Target, an ATP-binding protein from Pseudomonadota: MIKNSLLAFLLIPGVALADAHGGAAVGTFDIDGQRVLVNAAQMTLYTFDKDDGATSSCYDGCAGSWPPVLAEAGAALPEGFALTERRDGTRQVTYNGQPLYLWAGDSAPGEMTGDGVGGVWHVAKP

Starting nanobody, numbered sequentially along the chain: DVQLVESGGGLVQPGGSLRLSCAYSGSIDSIVTMDWYRQAPGKERELVAGIPDFDSTDADSTNYADSVKGRFTISRDSAKNTVYLQMNSLKPEDTAVYYCNALIKRRGKFNYYWGQGTQVTVSS

This is the structural model for those sequences.
């Protein structure tokens, strides 16, 4: 789950390895009394109203500001999450068929400063 | 160091048209959104129209308030560093100060920047 688990008080034999590939790349977390989607670092995830179903419309400068949430083929994903292919062959995580993004303007877990941007970016909720 | 300057406001009769311009300049890493807001006397500022993925080359993504859909059109001319708001079929309810607003990345940080506004008055 967390890199700190590899370093702190996890000197227990047999649990030294973090599951970086099969760990929960996405999940839910409570922020200000709301359940929201987050990545492994607990950074808030967003949806984009301009996307066409599971097909992302966010490329170039858009993807620089709103990096897609990527995962490897075969990644273990919680219920409701899936993968969609981007133009470059990378795989973007979706929730209920909607592609998920980070916001480059969020600097720490718990921040949701991308909500409402342009009237088309929204905090992703389960 | 970032400037947004609106122009093109004025007095117009109901049913008339105006075209607002927002010229942007300064030290800008990227522009995430470019929006038009308006504020009528005694009211809060409200979003009128916007381009939410301003740097996208393939997207003609636009967002409009319900009250202006079909009458207003946002557009841009990146060669002139300018965004436009074409306002047709103007109504007295459109009377307001119109502001351009941008979410801009500058020196690694994202901030909103506002112009000074331009007055639009729709009066018979």
């Amino acid at each position: 789950m967390i890199k700190n688990s590899l370093l702190a008080f996890l000197l227990i034999p047999g649990v030294a390895l973090a599951d970086a590939h099969g760990g929960a790349a996405v999940g839910t977390f409570d922020i200000d009394g709301q359940r929201v989607l987050v990545n492994a670092a607990q950074m808030t995830l967003y949806t984009f109203d301009k996307d066409d179903g599971a097909t992302s419309s966010c490329y170039d400068g858009c993807a620089g500001s709103w990096p897609p949430v990527l995962a490897e083929a075969g990644a273990a994903l919680p219920e409701g999450f899936a993968l969609t292919e981007r133009r470059d062959g990378t795989r973007q995580v979706t929730y209920n068929g909607q592609p998920l993004y980070l916001w480059a303007g969020d600097s720490a877990p718990g921040e949701m400063t991308g909500d409402g941007v342009g009237g088309v970016w929204h905090v992703a909720k389960p | 160091d970032v400037q947004l300057v609106e122009s093109g406001g004025g007095l117009v009769q109901p049913g008339g048209s105006l075209r607002l311009s927002c010229a942007y300049s300064g030290s800008i890493d990227s522009i995430v959104t470019m929006d038009w807001y308006r504020q009528a006397p005694g009211k809060e500022r409200e979003l009128v129209a916007g381009i939410p993925d301003f740097d996208s080359t393939d997207a003609d993504s636009t967002n409009y308030a319900d009250s202006v859909k079909g009458r207003f059109t946002i557009s841009r001319d990146s060669a002139k560093n300018t965004v436009y708001l074409q306002m047709n079929s103007l109504k007295p309810e459109d009377t307001a100060v119109y502001y351009c607003n941008a979410l801009i990345k500058r020196r690694g940080k994202f901030n909103y920047y506002w112009g000074q506004g331009t007055q639009v008055t729709v009066s018979s």

All structures and binding outcomes here came from prediction, not from laboratory measurement.

## Candidate 1: P52V+T57A

In the binder's CDR2, P52 rested against target V120, and T57 hydrogen-bonded to target D60. The pair seemed to help predicted binding, and this candidate became the parent. V52 reached target F48, K50 and G118 as well as V120, while A57 bonded to D60 through its backbone. Valine may have filled this largely nonpolar site better, though neither edit was tried alone.

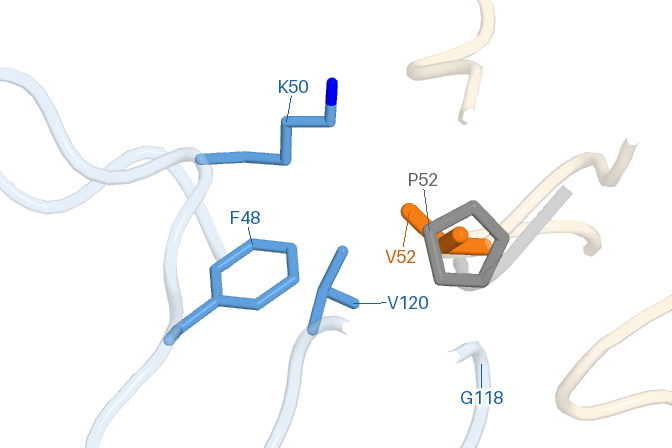
P52V with target F48, K50, G118 and V120, showing the old side chain in gray, the new one in orange and target residues in blue. Each close-up shows one of several predicted models, with close polar atoms joined by dashes; the text follows the consensus of the predictions, so the two can differ.

## Candidate 2: D55Q+F110Y

Binder D55, in CDR2, shared a backbone hydrogen bond with target G61, and F110, in CDR3, lay against target W103, A104 and G105. Predicted affinity was higher than the parent's, so both edits were carried forward. Q55 simply leaned on G61, and Y110 kept the same neighbours, as suits a retained aromatic ring. The contacts did not explain the gain.

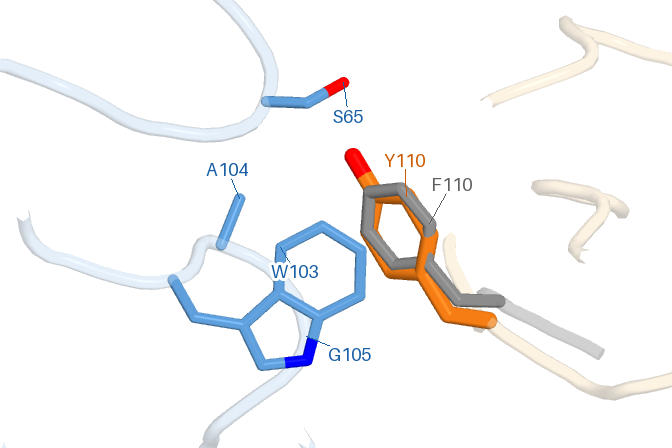
F110Y with target S65, W103, A104 and G105.

## Candidate 3: V52D+Q55D

Binder V52 sat among target F48, K50, G118 and V120, and Q55 touched target G61. These edits greatly weakened modelled binding, and the parent stayed. No reliable pose emerged. Burying a charge beside phenylalanine and valine was a plausible cost, even with K50 nearby.

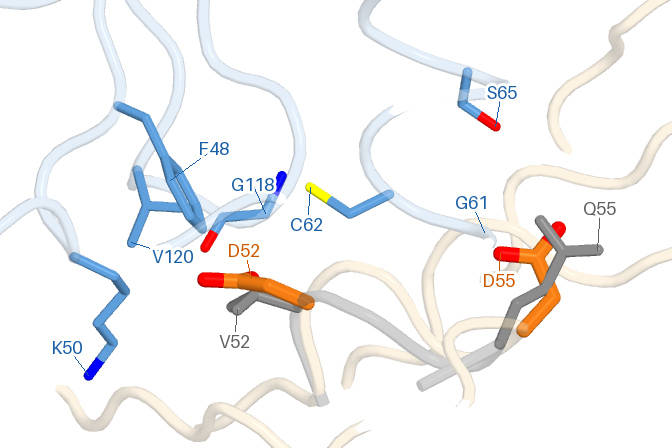
V52D+Q55D overlaid on the parent's pose, near target F48, K50, G61 and V120.

## Candidate 4: V52I+D53Y+L103F+Y110S

In CDR2, V52 occupied its site by target V120, and D53 touched target C62. In CDR3, L103 met target W103 and V117, and Y110 covered target W103 to G105. The model suggested that this set severely hindered recognition, and it was dropped. The binder could not be placed with confidence. Losing the ring at 110 or crowding the other three sites could have been responsible.

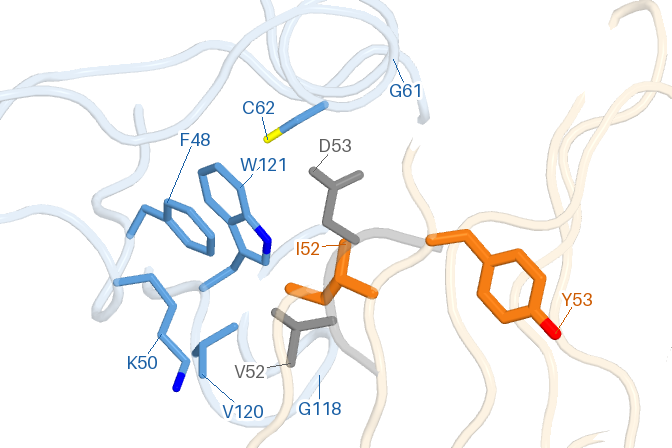
V52I and D53Y overlaid on the parent's pose, near target F48, K50, C62 and V120.

## Candidate 5: Y110W+Y112D

Binder Y110 lay on target W103, A104 and G105, while Y112, also in CDR3, only grazed target V117. The pair seemed to hurt predicted binding badly and was not kept. The pose was uncertain. Tryptophan may have been too large, or aspartate poorly suited to a nonpolar neighbour.

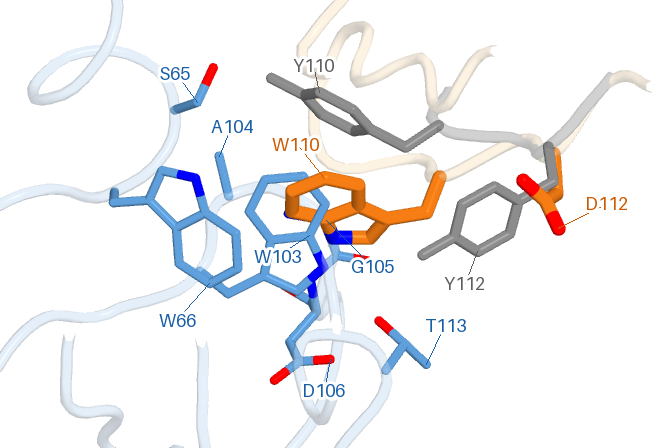
Y110W+Y112D overlaid on the parent's pose, near target S65, W103, A104 and G105.

## Candidate 6: V52L+D53N

Binder V52 contacted target F48, K50, G118 and V120, and D53 contacted target C62. Computed affinity fell below that of the parent, which was retained. L52 lost F48 but held the rest, and N53 still met C62. Leucine's different shape or the missing charge at 53 may have mattered.

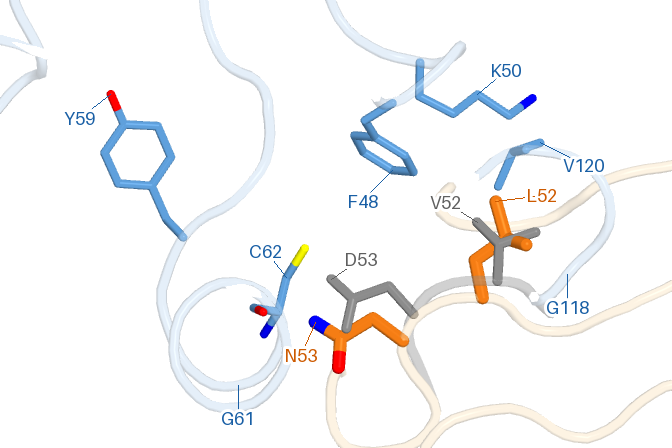
V52L+D53N with target F48, K50, C62, G118 and V120.

## Candidate 7: V32G+D53Y+Q55K+Y112W

Binder V32, in CDR1, pressed against target W103. D53 and Q55 met the target's helical C62 and G61, and Y112 brushed target V117. The edits sharply weakened predicted binding and were discarded. No dependable pose was found. Glycine would have removed the side chain touching W103, but three larger residues arrived with it, obscuring the cause.

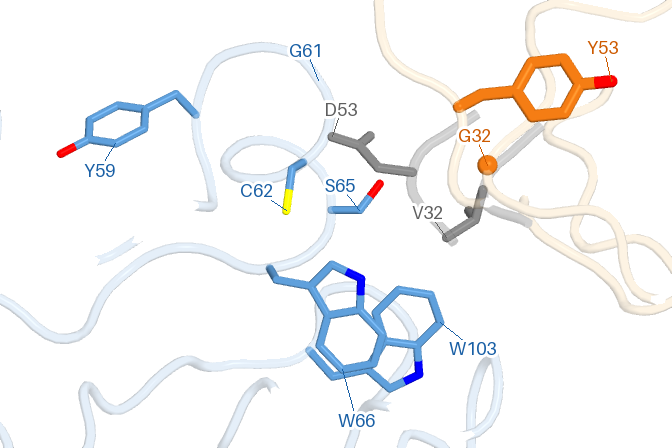
V32G and D53Y overlaid on the parent's pose, near target G61, C62, S65 and W103.

## Candidate 8: V52L+I104V+Y110F+Y112H

Binder V52 and Y110 held their sites by target V120 and W103, Y112 skimmed target V117, and I104 in CDR3 had no stable contact. The model indicated much poorer recognition, leaving the parent in place. L52 again missed F48, F110 kept its neighbours, and neither V104 nor H112 engaged the target. Binder L47 gained target G118, but V32 lost W103 and D53 lost C62, suggesting that these conservative edits together disturbed the wider fit.

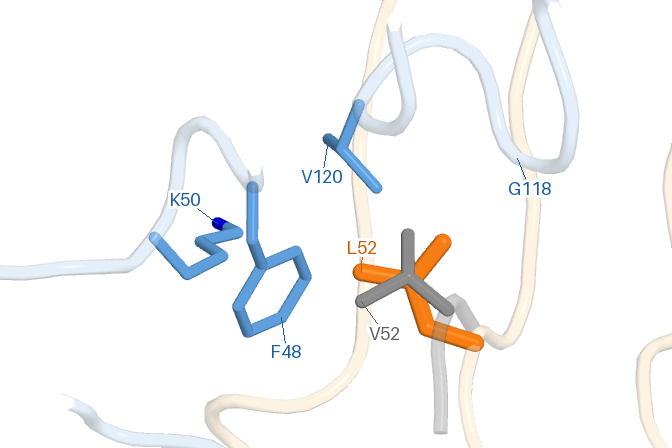
V52L with target F48, K50, G118 and V120.

## Candidate 9: T33P+Y110S

Binder T33, in CDR1, lightly touched target V117 and G118, and Y110 covered target W103 to G105. The pair appeared very harmful to predicted binding and was dropped. As in candidate 4, which shared Y110S, no trustworthy pose resulted. Serine could hardly replace a ring's surface, though proline might also have distorted CDR1.

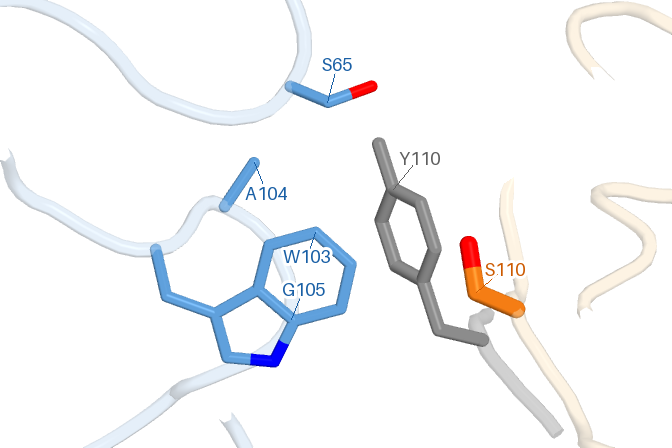
Y110S overlaid on the parent's pose, near target S65, W103, A104 and G105.

## Candidate 10: D53V+L103I

Binder D53 touched target C62, and L103 nestled against target W103 and V117. Expected affinity was far lower than the parent's, so neither edit was kept. I103 held both partners, but V53 lost its contact, and V52 came away from target F48, K50 and V120. Binder F54 now met C62, and Y112 hydrogen-bonded to the backbone of target T113. These gains apparently could not offset the displacement in CDR2.

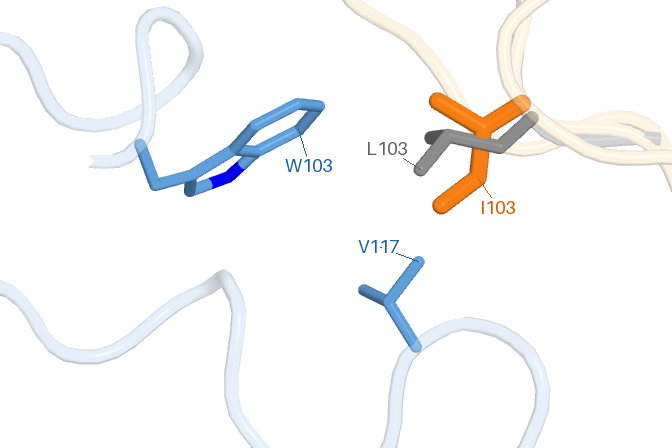
L103I with target W103 and V117.

## Candidate 11: V52L+Q55D+A57T+Y110F

Binder V52 sat by target V120, Q55 by G61 and Y110 by W103, while A57 had no steady partner in this parent. The set greatly weakened computed binding and was discarded. L52 and F110 preserved their predecessors' contacts, F48 included, while D55 and T57 made no lasting ones. Binder D53 gained contact with target G61 and a hydrogen bond to the C62 backbone. The contacts did not account for so large a drop.

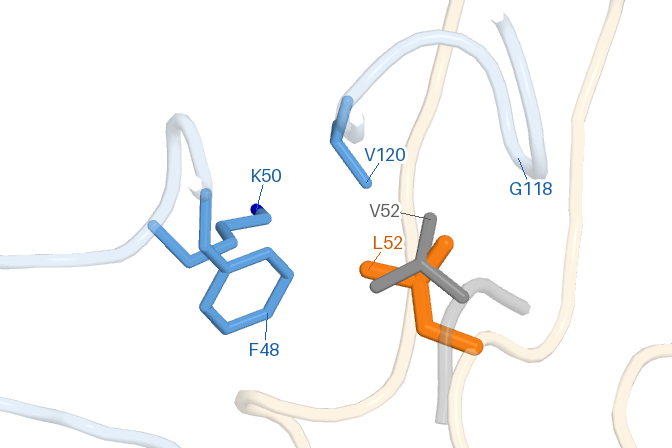
V52L with target F48, K50, G118 and V120.

## Candidate 12: D35N+V52P

Binder D35, in CDR1, grazed target G118, and V52 lay among target F48, K50, G118 and V120. The model suggested strongly impaired recognition, and the parent stayed. N35 still grazed G118, but P52 lost steady contact and the pose shifted, with binder F54 meeting target G61 and C62 as D53 left C62. This was consistent with valine anchoring CDR2, although D35N may have contributed.

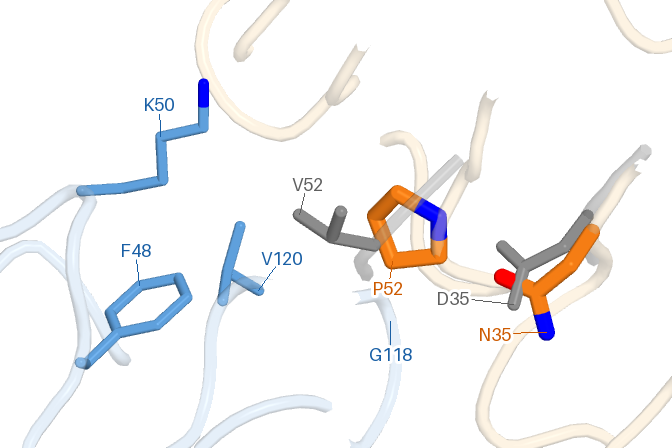
D35N+V52P with target F48, K50, G118 and V120.

## Candidate 13: Q55D+S56G+K105R+Y112Q

Binder Q55 leaned on target G61 and Y112 brushed target V117, while S56 in CDR2 and K105 in CDR3 had no stable contacts. The set seemed to help predicted binding and became the parent. D55 just touched G61, G56 skimmed target Y59 to C62, and R105 and Q112 stayed unengaged. Binder A57 settled against target Y59 and D60 and formed a backbone-to-backbone hydrogen bond with Y59, although V52 lost F48. Glycine's small size and flexibility may have let CDR2 approach this target loop, but no edit was isolated.

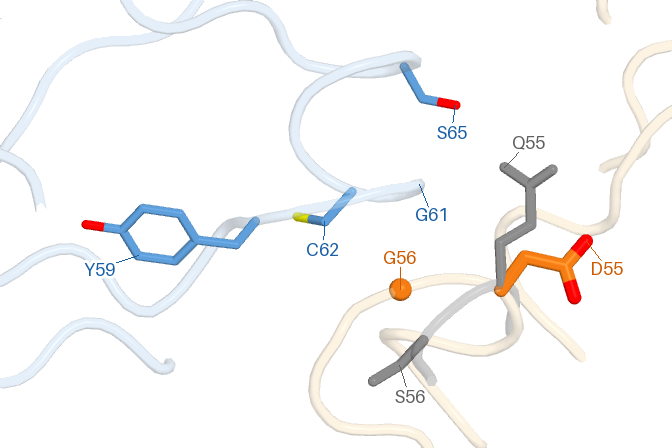
Q55D and S56G with target Y59, G61, C62 and S65.

## Candidate 14: V32D+Y110F

Binder V32 touched target W103. In this parent, Y110 lay against target S65 as well as W103 to G105, and hydrogen-bonded to S65. Predicted affinity was far lower, and the pair was dropped. The model settled on no convincing pose. A charge against tryptophan and the loss of tyrosine's hydroxyl were both plausible causes.

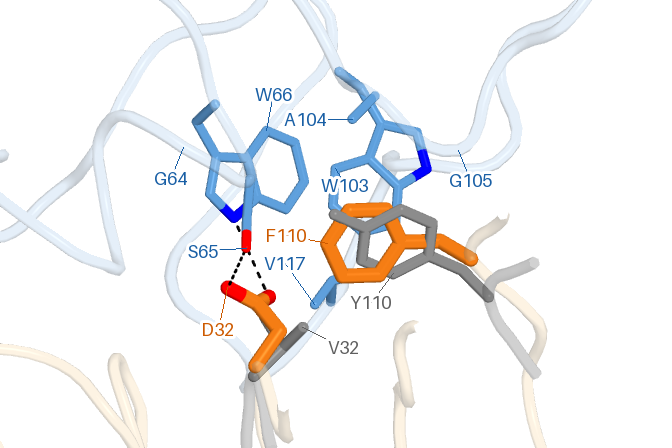
V32D+Y110F overlaid on the parent's pose, near target S65, W103, A104 and G105.

## Candidate 15: V52F+G56T

Binder V52 met target K50, G118 and V120, and G56 skimmed target Y59 to C62. The edits greatly weakened modelled binding and were not kept. F52 added target F48, but T56 made no steady contact, and binder A57 lost Y59 and D60, hydrogen bond included. Threonine's branched side chain may have prevented the loop's close approach.

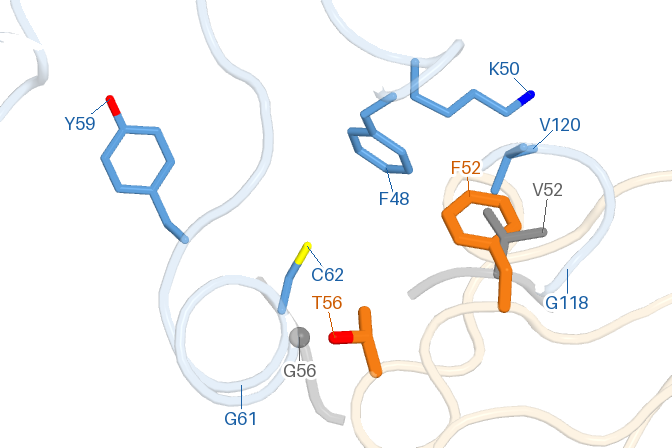
V52F+G56T with target F48, K50, Y59, G61 and V120.

## Candidate 16: D55G+G56T

Binder D55 lightly touched target G61, and G56 lay close to target Y59 through C62. The model suggested that the pair hindered recognition, so the parent stayed. G55 still grazed G61 and V52 regained F48, but T56 was unengaged and A57 again lost Y59 and D60. That repeated loss pointed to G56T, and a glycine at 55 apparently could not compensate.

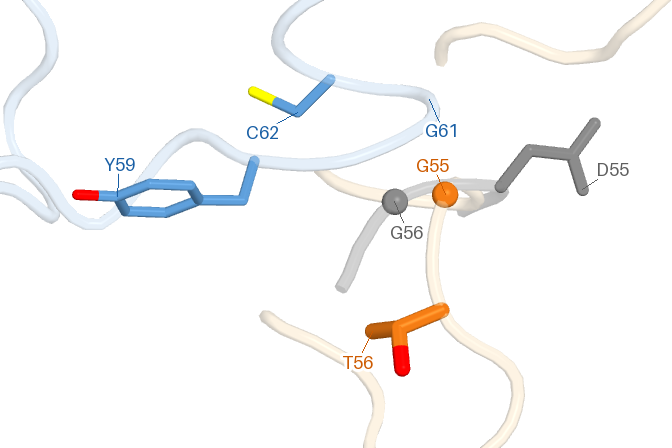
D55G+G56T with target Y59, G61 and C62.

## Final design

Candidate 13 was the best overall, with a confidently modelled interface and far better predicted binding than the start. Its net edits were P52V+S56G+T57A+K105R+F110Y+Y112Q.

Final sequence: DVQLVESGGGLVQPGGSLRLSCAYSGSIDSIVTMDWYRQAPGKERELVAGIVDFDGADADSTNYADSVKGRFTISRDSAKNTVYLQMNSLKPEDTAVYYCNALIRRRGKYNQYWGQGTQVTVSS

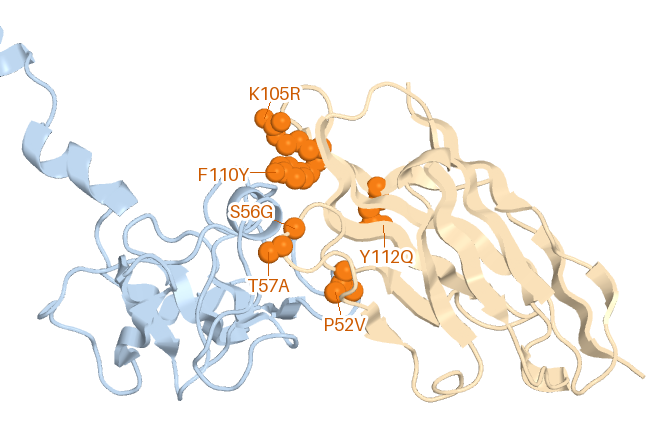
The final complex, with the target in pale blue, the binder in pale orange and side chains that differ from the start as orange spheres.

## What the target wants

Around target W103, the predictions favored aliphatic side chains at binder 32 and 103, namely valine and leucine, and tyrosine at 110, whose ring covered W103 to G105 and which hydrogen-bonded to S65. Against target K50, G118 and V120, they favored a compact valine at binder 52. Reaching F48 was neither necessary nor sufficient for a predicted gain.

Backbone pairing supplied much of the rest. The predictions favored G56 and A57, with A57 bonded to the backbone of target Y59. In the binder's framework, the T62 backbone bonded to target K50, and N63 bonded to the G118 backbone while touching V120.

The predictions disfavored candidates with aspartate, proline or larger residues at 52, threonine at 56, glycine or aspartate at 32, replacements for D53 or L103, or serine, tryptophan or a return to phenylalanine at 110. Every candidate combined edits, so these preferences remained inferences.